# Shaping a nanobody against an AbiV family protein

The target is an AbiV family abortive infection protein from Cnuibacter physcomitrellae.

Target sequence: MAELQQSQRVAFVVEADAAGSLLRDARYLISRMRYAVNDVHSVLAVGSIGVEKLLKLSLGAARLRDGSPWPQLSELKKVGHGVEALDQTVRAELEAGIVDATRPHQIRDALNELDADSTWPRMVAAFDNYGRSGRFHFLNWLADGPDSASSPFGEWQDLETHVAHERPELALAWRSADASDRAEARSTTNEIALRSLATWQAALYAGWRNGAFGDLAQQSSSAIKPE

Starting nanobody, numbered sequentially rather than by an antibody scheme: QVQLQESGGGLVQPGGSLRLSCAASGSGFELYTLGWYRQPPGKQREWVATISSKDTKIYADSVKGRFAISRDNAKNTVYLQMNDLKPEDTAVYYCNAVLGKEESWGQGTQVTVSS

Predicted complex (target, then binder):
Amino acid sequence: MAELQQSQRVAFVVEADAAGSLLRDARYLISRMRYAVNDVHSVLAVGSIGVEKLLKLSLGAARLRDGSPWPQLSELKKVGHGVEALDQTVRAELEAGIVDATRPHQIRDALNELDADSTWPRMVAAFDNYGRSGRFHFLNWLADGPDSASSPFGEWQDLETHVAHERPELALAWRSADASDRAEARSTTNEIALRSLATWQAALYAGWRNGAFGDLAQQSSSAIKPE
Amino acid sequence: QVQLQESGGGLVQPGGSLRLSCAASGSGFELYTLGWYRQPPGKQREWVATISSKDTKIYADSVKGRFAISRDNAKNTVYLQMNDLKPEDTAVYYCNAVLGKEESWGQGTQVTVSS
Repeated sequence: MAELQQSQRVAFVVEADAAGSLLRDARYLISRMRYAVNDVHSVLAVGSIGVEKLLKLSLGAARLRDGSPWPQLSELKKVGHGVEALDQTVRAELEAGIVDATRPHQIRDALNELDADSTWPRMVAAFDNYGRSGRFHFLNWLADGPDSASSPFGEWQDLETHVAHERPELALAWRSADASDRAEARSTTNEIALRSLATWQAALYAGWRNGAFGDLAQQSSSAIKPE
Repeated sequence: QVQLQESGGGLVQPGGSLRLSCAASGSGFELYTLGWYRQPPGKQREWVATISSKDTKIYADSVKGRFAISRDNAKNTVYLQMNDLKPEDTAVYYCNAVLGKEESWGQGTQVTVSS
């Protein structure tokens, strides 16, 4: 049976605390966004790292649940910063763990809420792009010349366009000549985005808390509770 | 670096309870990850419980449900509440503090569970 060494246990709880803190900070930064072109970089930097940490911790915890050792550094490097595919892998591990969960209905309810959220797929794609190459987009242009890669602002702009497209009143508010209507549109858009991240985190929290990712994650679940 | 001193060990009957304390001297106690370890007679030191600076707690399988780790940052002290003690809990208990590259250990306190 695979077991963690002493130092690995300390690292797990420290990383879980860090993931929880980064995700709380990302939601705060989203709530304070005024101009996406200027404000998006801190959101994507903090959010992509928080998402990546939680997903890698969840993957490793699921391996230990299944009697496998913690993933080696070489395996984690192959996953890289590709959080979109990793999110799908971790979702499959969560679903596999429901059979042994203490309160499986809490997990299913959280997953149903996440599956109804059309914004999360675009948000995880934006984090994925930022983590892979987007964080250095214009530095890459300065080094090697322009390419067709999407910029960080462009990725977040696609997310906000989707949010407005699904909500006619919000779309109208964005186009309003009245500055206070546009400020309300900004605030509403921010709230929808931060709730999307919170809904995703709540689904993983439900999995951890109820033992779907094994005992180590279950004991540590308070570190990632959405607040 | 912090200096750690355990107390509260002793002799106790099976099924009994005992509370270990570990007092830290030095600054920054609230930032440390704290732990309890034990060395049973003739065995290697083994991990018992860990508590992070944000109060996240994890336990070894052998003590889960019976032991509770806690911290009081105002008193610079970490505790191990041990309930339903068994003869196999007999060991020297050590507290441990980790911050970055720093790791500190106490000198240990003996716990003996015997009728």

However plausible they look, the structures and binding effects described here are computed predictions, not measurements.

## The end of CDR2

Incorporating Ile58Phe into the nanobody's CDR2 is predicted to reduce affinity sharply. In the starting design, Ile58 nestles among the target's Arg9, Val13, Leu216 and Gln219. With phenylalanine there, the nanobody cannot be placed on the target with confidence, which suggests that the rigid ring is too bulky for the space. The starting design remains the template, the best design so far, on which each candidate is built.

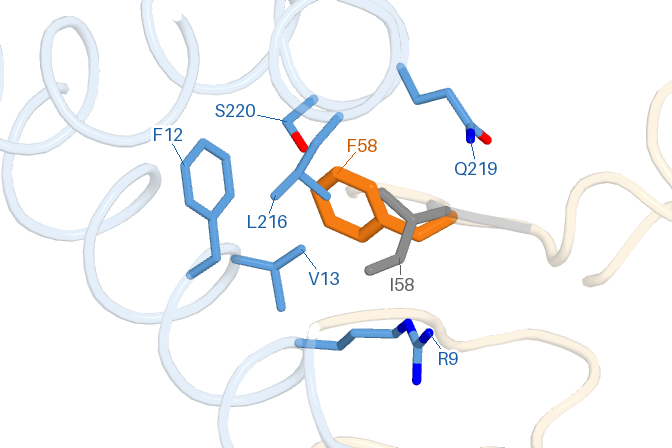
Ile58Phe laid onto the template's pose near target Arg9, Val13, Leu216 and Gln219, with the old side chain gray, the new one orange and target residues blue. Each close-up shows one of several predicted models, with close polar atoms joined by dashes; a bond that most other predictions lack is treated as absent in the text.

Predicted affinity for Tyr59Pro, one residue along, is severely compromised. The template's Tyr59 hydrogen-bonds to target Gln219 through its backbone, whereas this candidate has no dependable binding geometry. Proline lacks an amide hydrogen and restricts the backbone's shape, and either property could disrupt that bond.

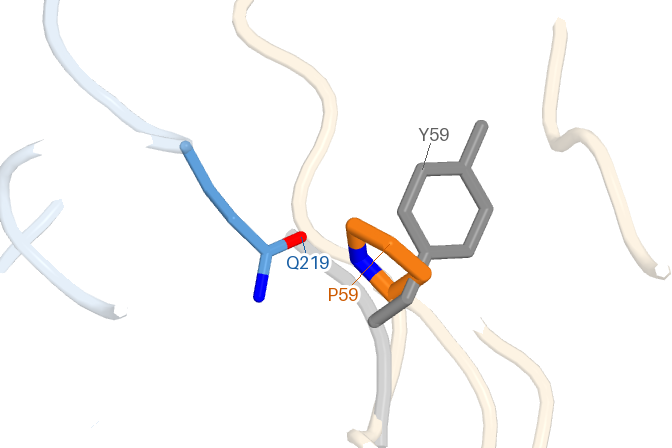
Tyr59Pro laid onto the template's pose, beside target Gln219.

## CDR1 and CDR3 around target Val10

As a result of Thr33Val in CDR1, predicted affinity increases. Both side chains rest against target Val10, but valine has a methyl in place of threonine's hydroxyl, probably a better match for a nonpolar neighbor. Elsewhere, nanobody Tyr37 gains a hydrogen bond to target Arg9, and target Gln219 trades its contact with nanobody Ile58 for one with Lys64. This candidate becomes the template.

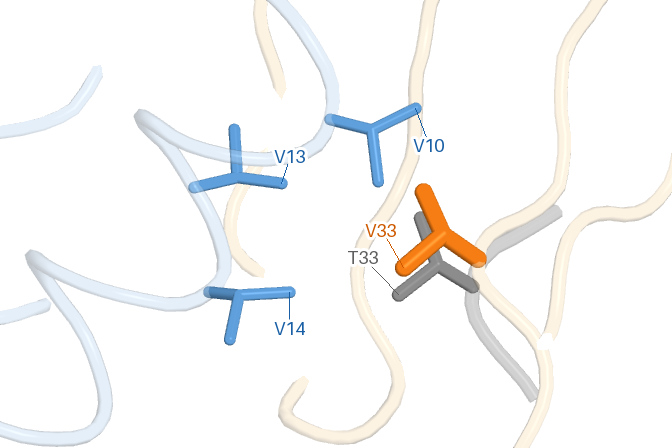
Thr33Val with target Val10, Val13 and Val14.

Following Val98Leu in CDR3, the target is expected to be bound less well than by the template. Nanobody Val98 sits against target Val10, while leucine, although larger, only grazes it. The nanobody gains contacts through Trp47 and Ile58, but its Val33, Ser52 and Tyr37 lose theirs with target Val10, Val13 and Arg9, respectively. The longer side chain may nudge the nanobody out of its snug fit, and Val98 stays.

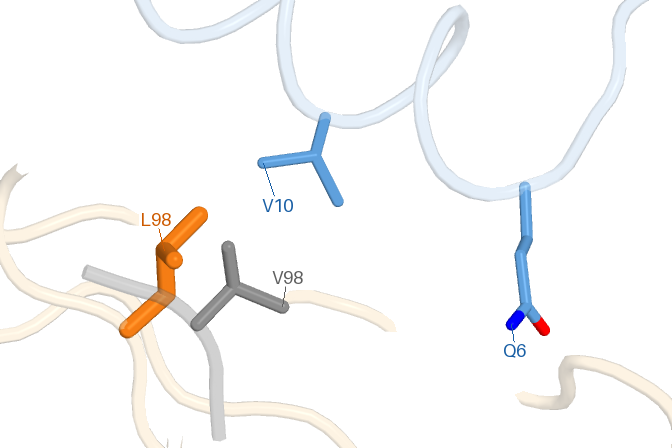
Val98Leu with target Gln6 and Val10.

For binding to the target, Val33Ser is predicted to be detrimental. Where valine presses on target Val10, serine merely brushes Val10 and Val14. Other contacts shift too, including the loss of one between nanobody Thr56 and target Ala223. Valine has now outperformed both serine and threonine, suggesting that position 33 prefers nonpolar surface to a hydroxyl.

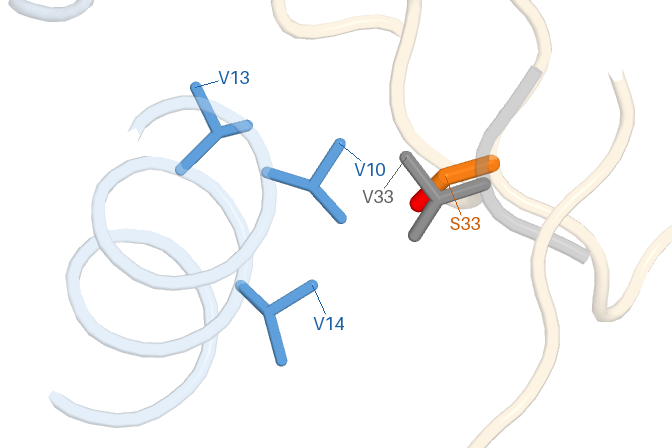
Val33Ser with target Val10, Val13 and Val14.

## CDR2 along the target's helices

With Ile58Gln in place, modelled binding is far weaker than for the template. The template's isoleucine touches target Arg9, Val13 and Leu216, but the glutamine candidate yields no reliable complex. A polar amide is probably costly to bury beside valine and leucine. Together with the phenylalanine result, this suggests that both shape and hydrophobicity matter here.

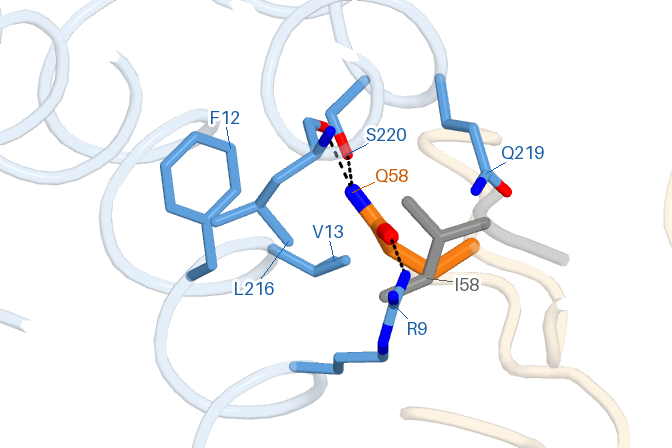
Ile58Gln among target Arg9, Val13, Leu216 and Gln219.

Incorporating Lys57Tyr is expected to reduce affinity. Both lysine and tyrosine only skim target Gln219 and Ser220, so the ring adds no real contact. The hydrogen bond from nanobody Tyr37 to target Arg9 disappears, but nothing at position 57 itself explains the decline.

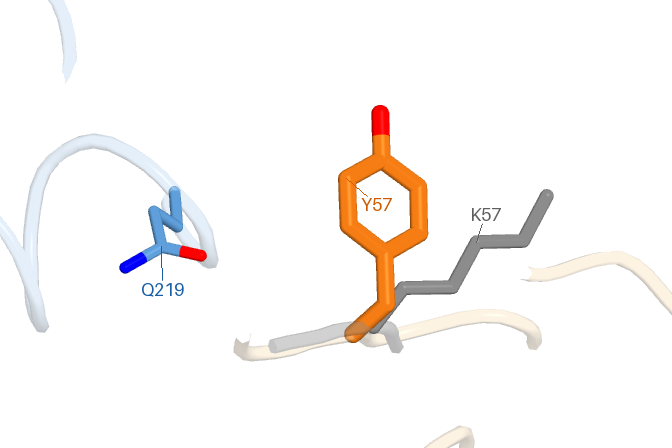
Lys57Tyr near target Gln219.

Predicted affinity for Tyr59Leu is essentially unaltered. Leucine keeps the backbone hydrogen bond to target Gln219 while giving up the packing that tyrosine makes against it in this template, so the ring appears dispensable. Nanobody Tyr37 again loses its bond to target Arg9, which argues against that loss alone deciding an outcome. With no clear gain, the template keeps Tyr59.

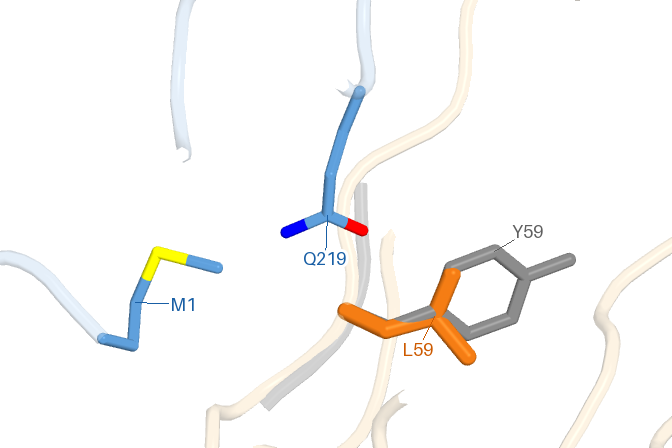
Tyr59Leu with target Met1 and Gln219.

As a result of Thr56Phe, computed affinity decreases steeply. Nanobody Thr56 does two jobs: it fits against target Val13, Ser220 and Ala223, and it hydrogen-bonds to target Asp17. The candidate finds no convincing way to sit on the target. A phenyl ring probably crowds this space, and it has no hydroxyl to offer the aspartate.

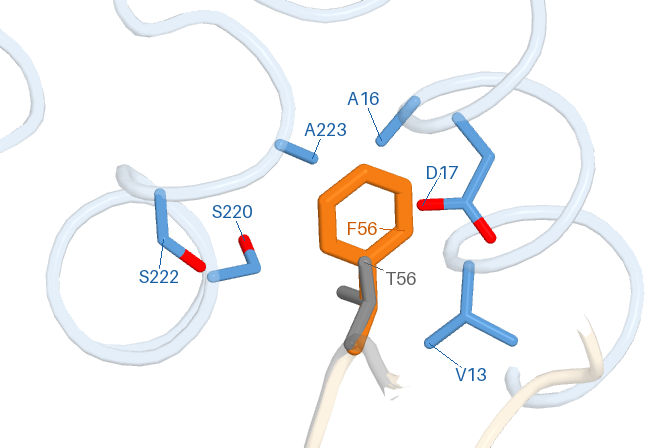
Thr56Phe laid onto the template's pose, among target Val13, Asp17, Ser220 and Ala223.

Following Tyr59Asn, the nanobody is predicted to hold the target less tightly than the template does. Asparagine retains the backbone bond to target Gln219 and adds another hydrogen bond to it, but loses tyrosine's packing. The bond from nanobody Tyr37 to target Arg9 also goes. Leucine tolerates both losses, so polarity may be the difference: a new hydrogen bond does not always repay the cost of stripping water from an amide.

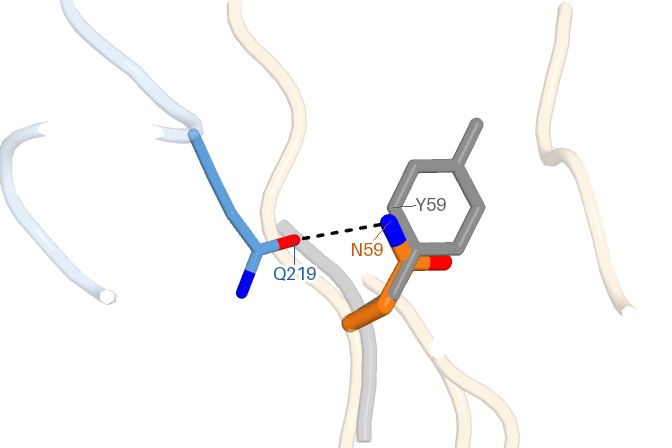
Tyr59Asn beside target Gln219.

For modelled binding, Lys57Leu is detrimental. Like lysine, leucine hardly reaches target Gln219 and Ser220, and the unchanged contacts leave the result unexplained. Leucine and tyrosine may both add hydrophobic surface where the target can bury little of it. The template still carries only Thr33Val.

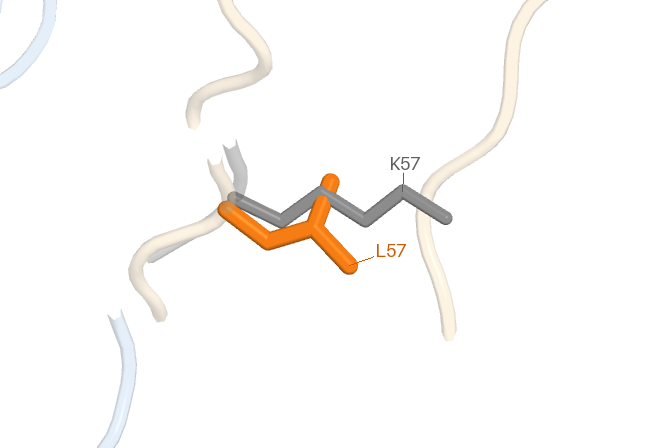
Lys57Leu, with no target residue close enough to be drawn.

## The CDRs facing target Gln6 to Val13

With Thr50Ile and Lys57Thr in CDR2 and Glu103Gly in CDR3, predicted binding is stronger than for the template. Nanobody Thr50 makes only glancing contact with target Arg9 and Val13, whereas isoleucine settles against both and against Val10. Nanobody Thr57 stays as peripheral as lysine, and Gly103 gives up glutamate's hydrogen bond to target Gln6.

Elsewhere on the nanobody, Ile58 regains contact with target Gln219, while Tyr37 and Val98 lose theirs with target Arg9 and Val10, respectively. Fuller hydrophobic packing at position 50 is a plausible reason for the gain, but none of these substitutions is tested alone. All three enter the template.

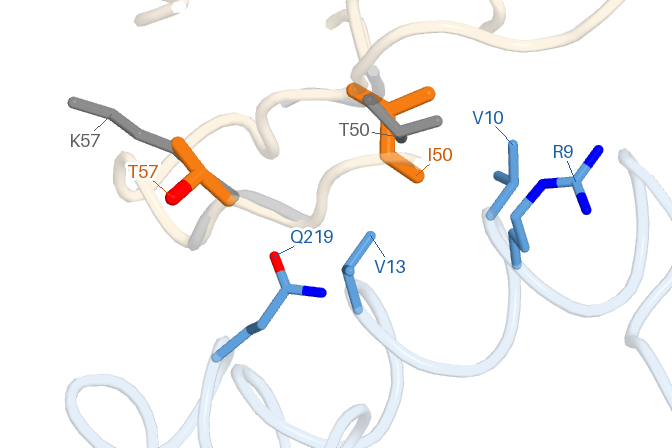
Thr50Ile and Lys57Thr with target Arg9, Val10, Val13 and Gln219.

Incorporating Ile50Met, Ile58Glu and Tyr59Asp together is predicted to reduce affinity greatly. In the template, these CDR2 residues cover target Arg9, Val10, Val13, Leu216 and Gln219, but the candidate's placement is too uncertain to assign contacts. Burying charge at position 58 is probably unfavorable even near target Arg9, and the earlier polar substitutions at 58 and 59 point the same way. No one substitution can be singled out, and none is kept.

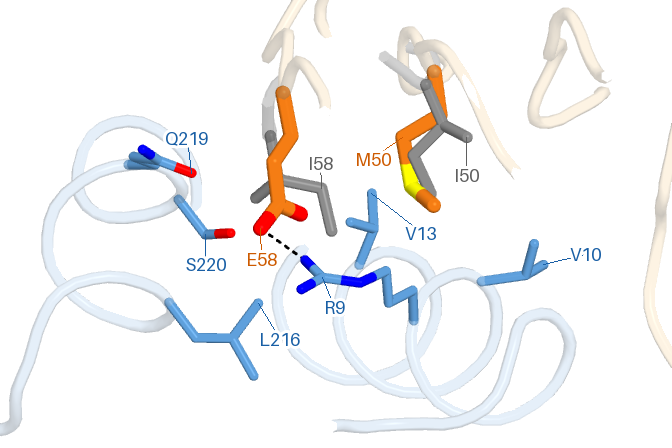
Ile58Glu and Ile50Met with target Arg9, Val10, Val13, Leu216 and Gln219.

## CDR1 beyond the contact surface

Predicted affinity for Leu31Lys is improved. Neither side chain makes lasting contact with the target, so the contacts do not account for the gain. Lysine may simply be more comfortable than leucine in water, though that is a guess. The substitution is carried forward.

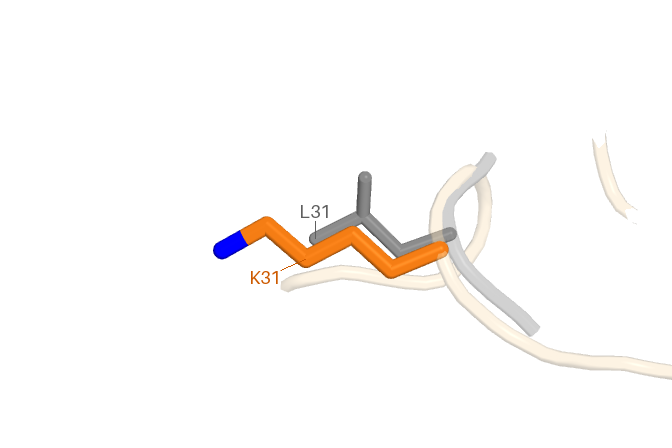
Leu31Lys, with no target residue close enough to be drawn.

## The whole interface

The best design overall combines Leu31Lys, Thr33Val, Thr50Ile, Lys57Thr and Glu103Gly. It is predicted to bind far better than the starting nanobody, with moderate confidence in the modelled interface.

Final sequence: QVQLQESGGGLVQPGGSLRLSCAASGSGFEKYVLGWYRQPPGKQREWVAIISSKDTTIYADSVKGRFAISRDNAKNTVYLQMNDLKPEDTAVYYCNAVLGKEGSWGQGTQVTVSS

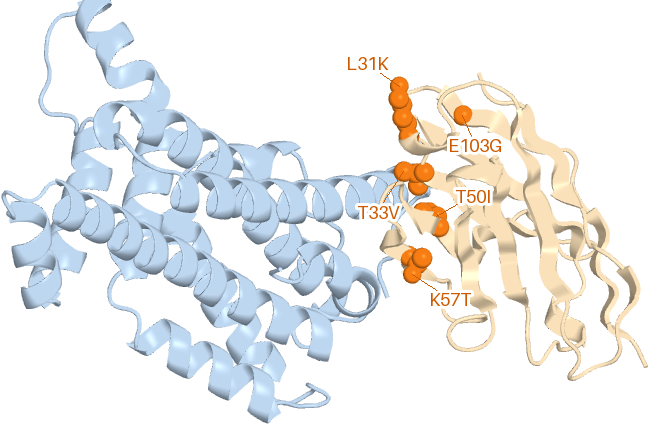
The whole final complex, with the target pale blue, the nanobody pale orange and the side chains that differ from the start as orange spheres.

The predictions favor closely fitting aliphatic side chains over the target's helical patch of Arg9, Val10, Val13 and Leu216. On the nanobody, that means valine at 33 and 98, isoleucine at 58 and, on evidence from a combined candidate only, isoleucine at 50.

Polar contacts surround this patch. The nanobody's small Ser52 and Thr56 hydrogen-bond to target Asp17, and its backbone at 59 bonds to target Gln219, with tyrosine and leucine serving about equally. Nanobody Tyr37 and Asn96 bond to target Gln6, Lys54 bonds to target Ser21, Lys64 forms a salt bridge with target Asp215, and Trp47 leans on target Arg9, although no candidate varies these five positions.

The predictions argue against aromatic bulk at nanobody positions 56 and 58, a longer side chain at 98, polar groups at 33 and 58, proline or asparagine at 59, and large hydrophobic residues at 57. They favor a binder that covers the nonpolar patch without crowding it and keeps its hydrogen bonds to target Asp17 and Gln219.